# Reshaping a minibinder against a Caenorhabditis PAZ domain-containing protein

The target, a PAZ domain-containing protein from Caenorhabditis: MSLRDHLRLYHGNWMRKTDELNNLFYSRPPVTFTVYPEEEEVTGRPGILEEYIWNVRTKDPETGEMIRLTEYFRVKYGYKIKHNDEFPIFLDDNTSVLYPPEVLYVHDLGPHDHEFPNPFTIVV

The starting binder, 76 residues long: SEARRDIARAAIRLALGRTEEDVEAAVNVIMRYGDDDLEDRALEIVEKGSEDSPDKIMELLEELLEEVEEEEAAQQ

Co-folded model of the target and the binder:
């Protein structure tokens, strides 16, 4: 299940309550994600940056250059982000490195899996 | 796809000459309903206009509308 699927299923209109969700995520332990398409694992407390994916830049970890988030995924992975009209995710307050929520997959067997909002419980 | 371009065209016309929030609304409509070609062209417009102002982005979106209309006329 992607973080996008989780947000839509358990938090409803999540882009209208980013502050509430960021406070929730901050209060919980770090989460481990698998980042598609390269399947790299990352761990951190997720946060929602209140700006559209089509309008943000991310840091290329290999060059240190800031590049448009959509261009980064296209050039590096040949991946077209499908939900450019949504907000990106940062980890551990590092707003210079951003992810579309559609590429972040919650690691079901991670040590923090049960501490991420329960899939069957809607967090208000 | 042609229906999606019609929807994007209407959203661009609605947003023309408006606030920065209306620019975001127009771009979001293109990202949600447009085909891949319109989305890519809108991203280029945002890149070009982000160094300037919302008025520049609206100018470029209007140019996009004119190009789409020419392309549709050429399909006759």
């Amino acid at each position: 299940m992607s973080l996008r699927d989780h947000l839509r299923l358990y938090h409803g209109n999540w882009m209208r309550k980013t502050d509430e969700l960021n406070n929730l995520f901050y209060s919980r332990p770090p989460v481990t994600f698998t980042v598609y398409p390269e399947e790299e694992e990352v761990t951190g407390r997720p946060g929602i940056l209140e700006e559209y994916i089509w309008n943000v830049r991310t840091k290329d970890p290999e060059t240190g250059e800031m590049i448009r988030l959509t261009e980064y995924f296209r050039v590096k992975y040949g991946y077209k982000i499908k939900h450019n009209d949504e907000f990106p995710i940062f980890l551990d307050d590092n707003t210079s490195v951003l992810y579309p929520p559609e590429v972040l997959y919650v690691h079901d067997l991670g040590p923090h899996d049960h501490e991420f909002p329960n899939p069957f419980t809607i967090v208000v | 796809s042609e229906a999606r371009r019609d929807i994007a065209r209407a959203a661009i016309r609605l947003a023309l000459g408006r606030t920065e929030e209306d620019v975001e609304a127009a771009v979001n409509v293109i990202m949600r309903y447009g085909d891949d070609d319109l989305e890519d062209r809108a991203l280029e417009i945002v890149e070009k206009g982000s160094e300037d102002s919302p008025d520049k982005i609206m100018e470029l979106l209007e140019e996009l509308l004119e190009e789409v209309e020419e392309e549709e006329a050429a399909q006759q």

The target site includes the aromatic loop residues Y52 and W54, strand residue R68, helical residues T70, E71 and R74, and loop residues K80, N84 and D85. The binder meets it with helices 2 and 3. All structures and outcomes here are predicted by a model, and none is measured.

Each mutant is compared with the reference, the best design so far. Swaps always name binder residues.

## E24W + V46K

E24 on helix 2 lies against target Y52 and W54, near the like-charged E51, while V46 on helix 3 also touches W54. What happens with tryptophan and lysine here?

Predicted affinity falls sharply, and the model cannot place the mutant reliably. Extra bulk or a charge beside W54 could be responsible.

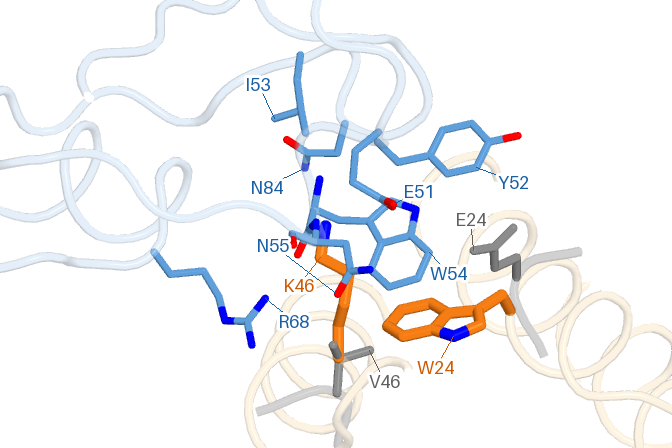
E24W and V46K, overlaid on the reference pose near target E51, Y52 and W54, with old side chains gray, new ones orange and target residues blue. Throughout, dashed lines are the polar contacts of just the one model drawn; the discussion ignores those that don't recur across predictions.

## R32Q + E47Q

R32 forms a salt bridge with target D85, and E47 with target R68. Can neutral glutamines stand in for both?

The calculation strongly disfavors the pair and settles on no dependable binding mode. Glutamine can hydrogen-bond, but giving up both charge pairs may cost too much.

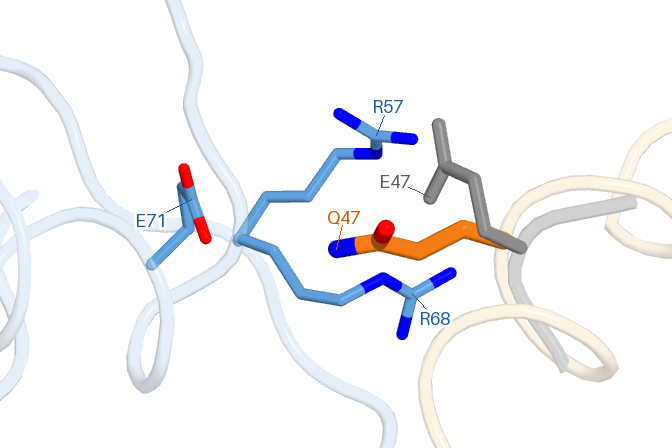
E47Q, overlaid on the reference pose, with target R57, R68 and E71.

## V27S + D36R + D40S + V46I

V27 and V46 rest on target W54, while D36 touches target K80 and D40 forms a salt bridge with it. How does reworking both patches fare?

The result is a large predicted loss, with an uncertain pose. Serine offers W54 less nonpolar surface, and K80 faces a positive charge in place of two acids. Either might matter.

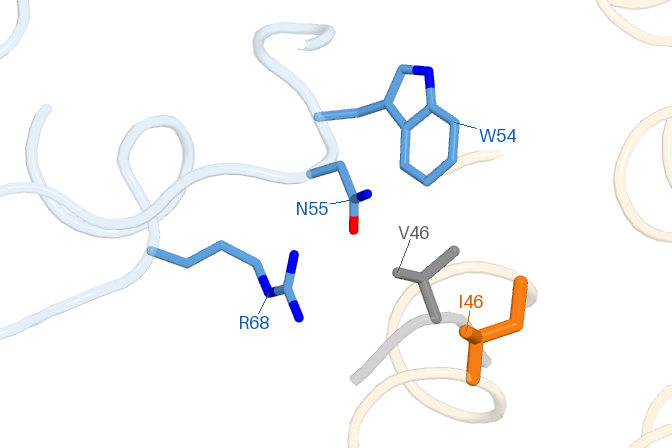
V46I, overlaid on the reference pose, with target W54, N55 and R68.

## D22N + E39Q + K48A + E59R

E39 on helix 3 forms a salt bridge with target K80. D22, K48 and E59 have no lasting target contact. What follows from changing all four?

Predicted affinity rises, and this mutant becomes the reference. Q39 hydrogen-bonds to K80 and lies against it, while the other three still make no steady contact. The contacts alone do not explain the gain, and no single swap can claim it.

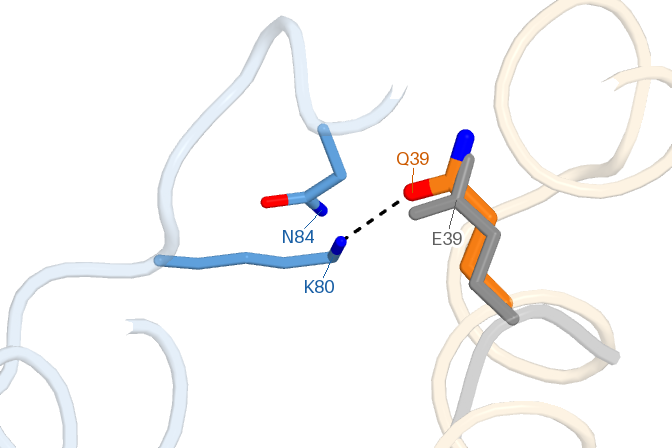
E39Q with target K80 and N84.

## V27T + N28R + L43F + S50D

V27 touches target W54, and N28 hydrogen-bonds to that residue while contacting Y52 and D85. L43 sits on target T70, and S50, in a loop, grazes target R57 and R68. Are these replacements accommodated?

They are predicted to be highly deleterious, and no trustworthy pose emerges. Arginine and phenylalanine may be too large for the spaces they inherit.

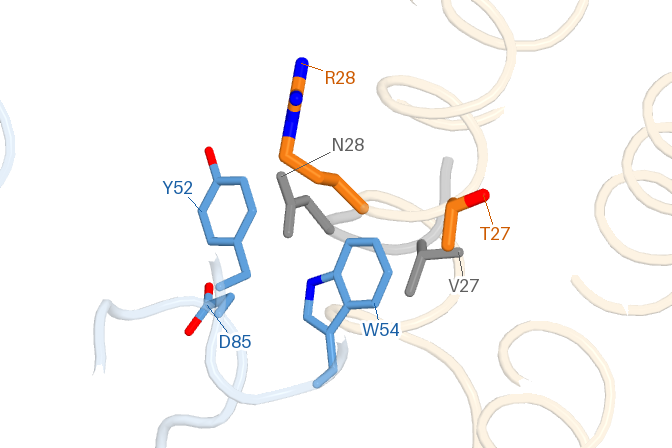
N28R and V27T with target Y52, W54 and D85.

## V27A + N28G + Q39N + V46R

V27, N28 and V46 all meet target W54, and Q39 hydrogen-bonds to target K80. What if three side chains shrink and V46 becomes arginine?

A steep predicted loss follows, leaving the binder's position unclear. The swaps probably dismantle the surface around W54, and glycine may also loosen helix 2.

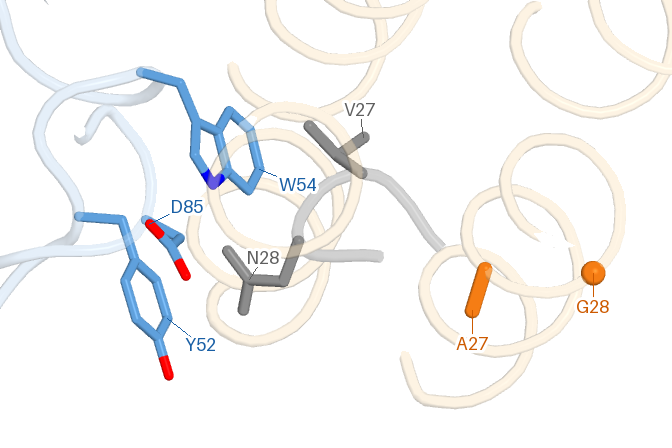
N28G and V27A, overlaid on the reference pose, with target Y52, W54 and D85.

## E24Q + E47M

E24 sits near the acidic target E51, whereas E47 now pairs with target R57 and R68. What does neutralizing both do?

The mutant is heavily disfavored by the calculation, with no reliable pose. Any relief of repulsion near E51 may be outweighed by the loss of E47's salt bridges.

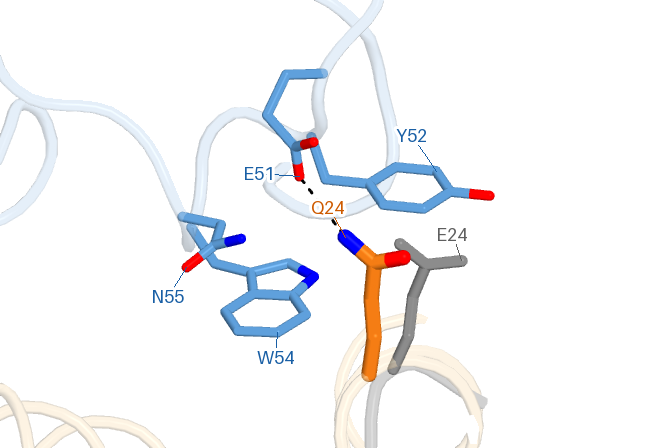
E24Q with target E51, Y52, W54 and N55.

## E24Q + V27I + M31K + D36E

E24, V27 and M31 line up along target W54, with M31 also reaching N84. D36 touches target K80. How is this set received?

Predicted affinity drops a long way, and the binding mode is unresolved. Lysine is the least conservative swap, putting a charge where methionine offered nonpolar contact, though it is not tested alone.

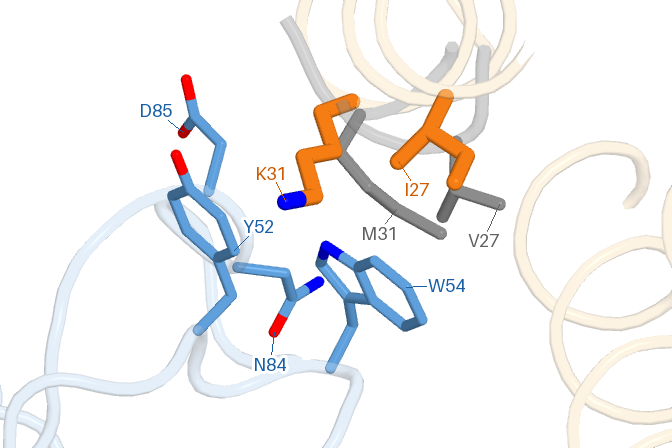
M31K and V27I, overlaid on the reference pose, with target Y52, W54, N84 and D85.

## Q39Y + L43Y

Q39 engages target K80, and L43, one helical turn along, touches target T70. What do two tyrosines make of this stretch?

They bring a large predicted loss and no convincing placement. Neighboring rings may crowd helix 3 away from the target.

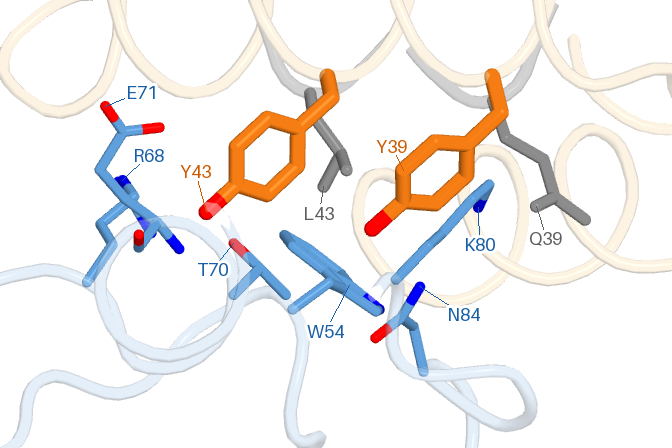
Q39Y and L43Y, overlaid on the reference pose, with target T70, K80 and N84.

## N28K + R32S + V46L + E47L

N28 hydrogen-bonds to target W54, and V46 leans on it. R32 pairs with target D85, and E47 with target R57 and R68. Can other side chains do these jobs?

The calculation disfavors them by a wide margin and cannot fix a pose. Polar links on both helices go at once, perhaps with little to replace them.

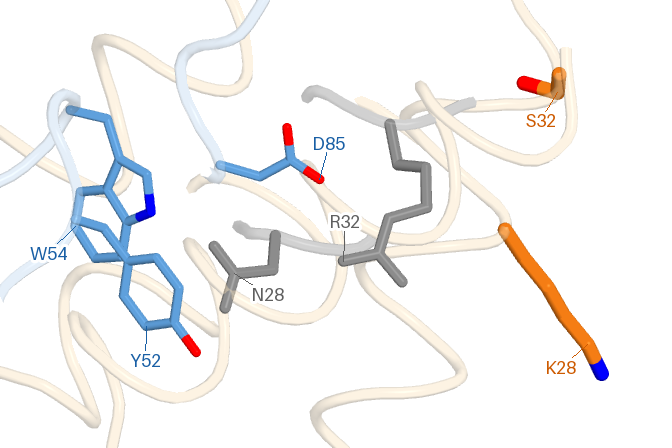
N28K and R32S, overlaid on the reference pose, with target Y52, W54 and D85.

## E24Q + R32D

E24 lies near target E51, and R32 forms a salt bridge with target D85. What if an acid moves from one end of this stretch to the other?

This is predicted to be severely deleterious, and the pose is uncertain. D32 would face another aspartate, so repulsion is plausible. E24Q has appeared only alongside other swaps, so its own effect is unknown.

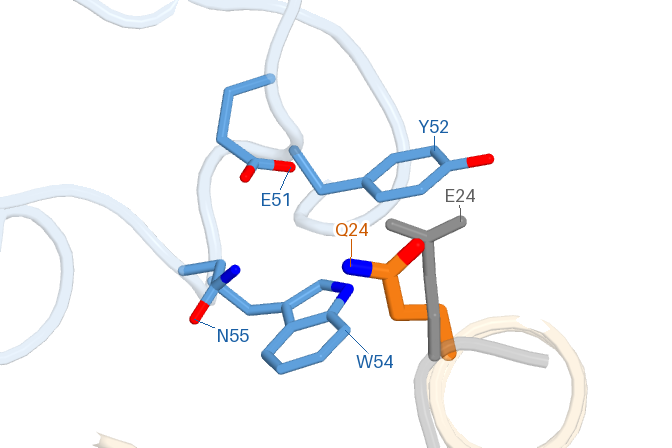
E24Q with target E51, Y52, W54 and N55.

## M31S + V46E

M31 touches target W54 and N84, and V46 meets W54 from the other helix. How do polar replacements behave?

Predicted affinity falls steeply, without a credible pose. The tryptophan ring loses nonpolar neighbors on both helices, a likely cost.

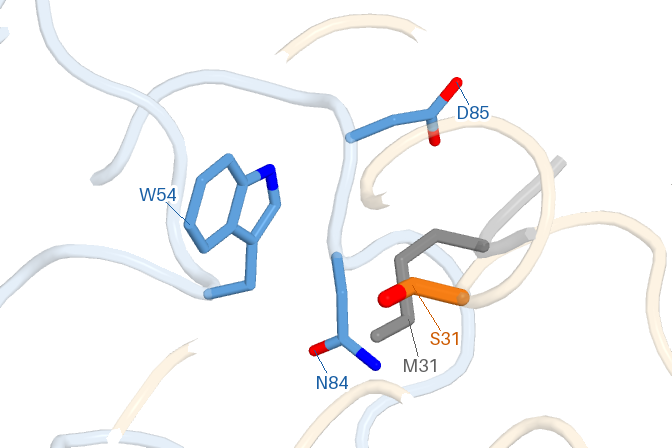
M31S, overlaid on the reference pose, with target W54, N84 and D85.

## R32H + L43E

R32 pairs with target D85, and L43 rests on target T70. What do histidine and glutamate offer instead?

The outcome is a heavy predicted loss, with the binder's placement in doubt. Histidine is shorter than arginine and mostly neutral, and a partly buried glutamate would be costly to strip of water.

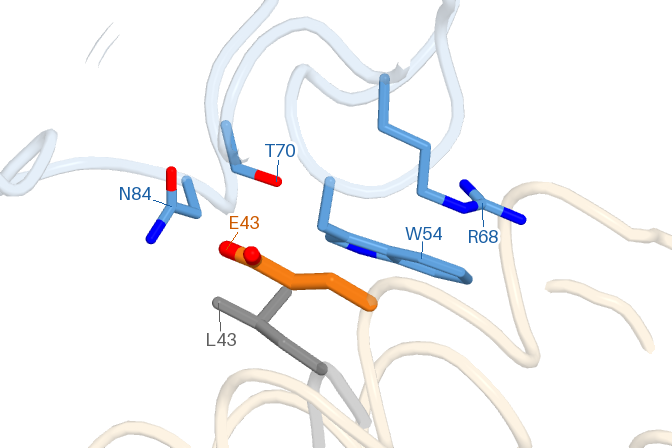
L43E, overlaid on the reference pose, with target W54, R68 and T70.

## E47Y + E62L

E47 forms salt bridges with target R57 and R68, while E62 on helix 4 has no steady target contact. What comes of tyrosine and leucine?

The pair is favored by the calculation and becomes the reference. Y47 lies against target R68 and E71 and hydrogen-bonds to T70 and the backbone of W54. Elsewhere, D40 gains a salt bridge with target R74, and Q39 loses its close packing with K80.

L62 makes no lasting contact, so tyrosine is the likelier cause. It combines a broad ring with a hydroxyl, which the glutamine, methionine and leucine tried here all lack.

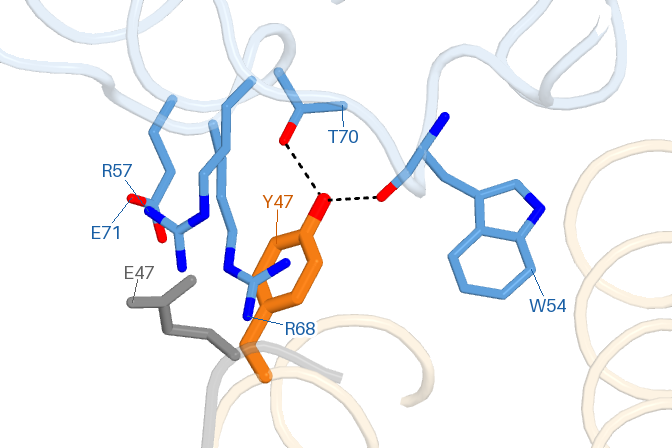
E47Y with target W54, R57, R68, T70 and E71.

## A25E + Y47D + S50G + E69L

Y47 links target W54, R68, T70 and E71, whereas A25, S50 and E69 make no steady target contact. How does returning an acid to position 47 fare in this company?

Predicted affinity falls far below the reference. D47 forms a salt bridge with R68, and R32 and D36 gain bridges to target D85 and K80. However, the E24 contact with Y52, the D40 bridge to K80 and the V46 contact with W54 disappear. The new charge pairs apparently cannot replace these and the tyrosine's network.

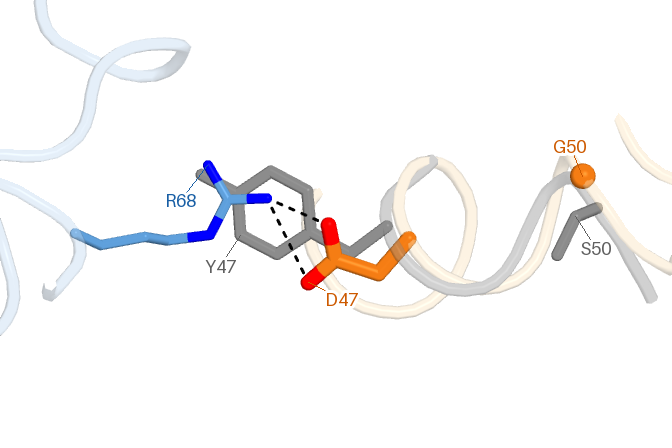
Y47D and S50G with target R68, the old binder overlaid on the new pose.

## N28Q + Y47M

N28 hydrogen-bonds to target Y52 and W54, and Y47 reaches target W54, R68, T70 and E71. What do a longer amide and a methionine do?

They produce a large predicted loss. Q28 keeps the W54 hydrogen bond and trades the one to Y52 for the backbone of target D85. M47 touches only E71, which points to the missing tyrosine as the main cost.

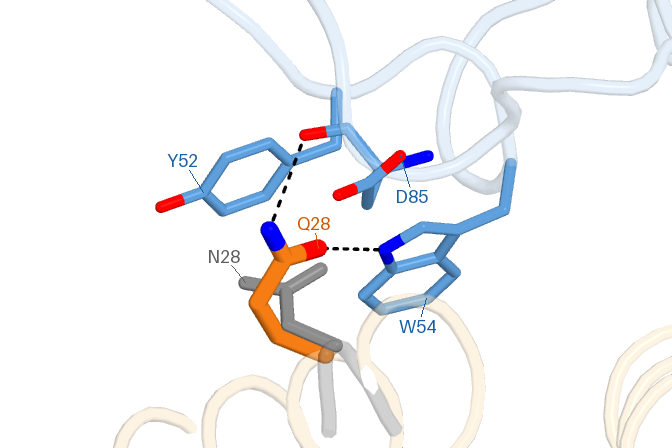
N28Q with target Y52, W54 and D85.

## E24K + R32H + D40N + Y47Q

E24 sits near target E51, R32 now only brushes target D85, and D40 pairs with target R74 and K80. Y47 hydrogen-bonds to target W54 and T70. Where does this combination land?

It is strongly disfavored by the calculation. K24 forms a salt bridge with E51 and H32 hydrogen-bonds to D85, but N40 merely touches K80 and Q47 only R68. The losses on helix 3 seem to outweigh the new contacts.

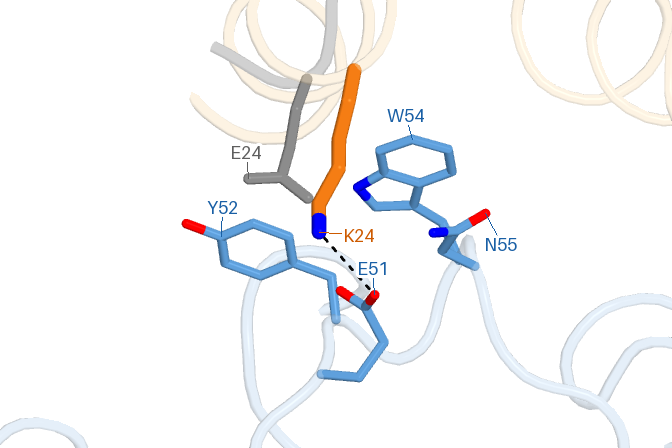
E24K with target E51, Y52, W54 and N55.

## E24I + A25E

E24 lies on target Y52 and W54 with its charge near E51, and A25 has no lasting target contact. What about isoleucine, with a glutamate next door?

This is predicted to be beneficial and gives the new reference. I24 keeps both aromatic contacts without the like-charge pairing, E25 makes no steady contact, and R32 regains its salt bridge with target D85. A compact nonpolar side chain probably suits these rings, though neither swap is isolated.

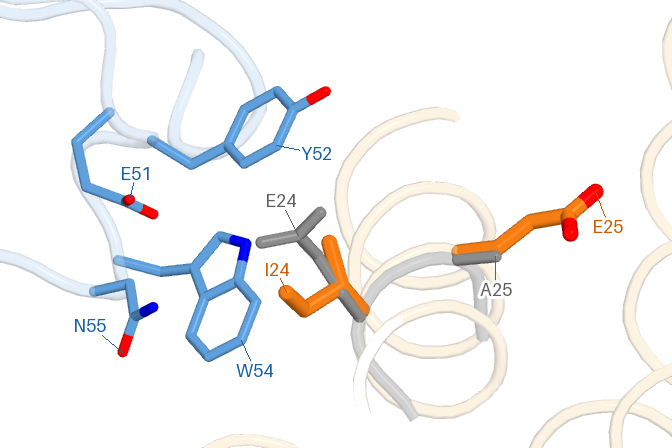
E24I and A25E with target E51, Y52, W54 and N55.

## What this target wants

The best design carries D22N + E24I + A25E + E39Q + E47Y + K48A + E59R + E62L. It shows a large predicted gain over the start, with a confidently modelled interface.

Its sequence: SEARRDIARAAIRLALGRTEENVIEAVNVIMRYGDDDLQDRALEIVYAGSEDSPDKIMRLLLELLEEVEEEEAAQQ

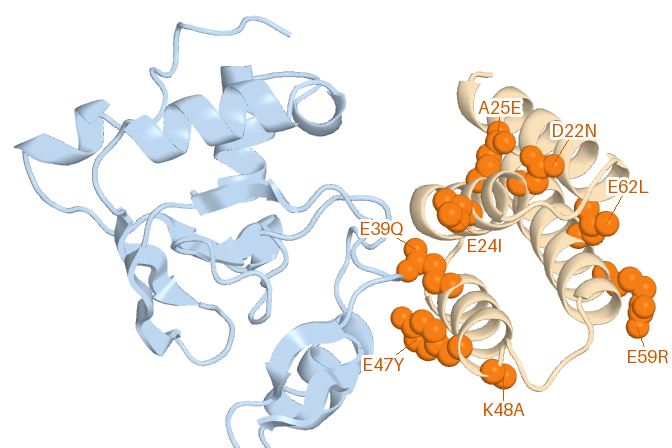
The final complex, with the target pale blue, the binder pale orange and the side chains that differ from the start as orange spheres.

The predictions favor modest nonpolar side chains around target W54: binder I24, V27 and V46, with N28 hydrogen-bonding to Y52 and W54. Nearby, binder M31 covers target N84 and D85, and R32 supplies a positive partner for D85.

On helix 3, they favor tyrosine at 47 for its ring and hydrogen bonds, and leucine at 43 against target T70. Binder D40 provides an acid for target R74 and K80, with D36 and Q39 also meeting K80.

They disfavor combinations that put charges at 31 or 46, enlarge 43, remove the acid at 40, place an acid opposite target D85 or give up Y47. Because every mutant carries several swaps, these preferences are inferences about individual positions.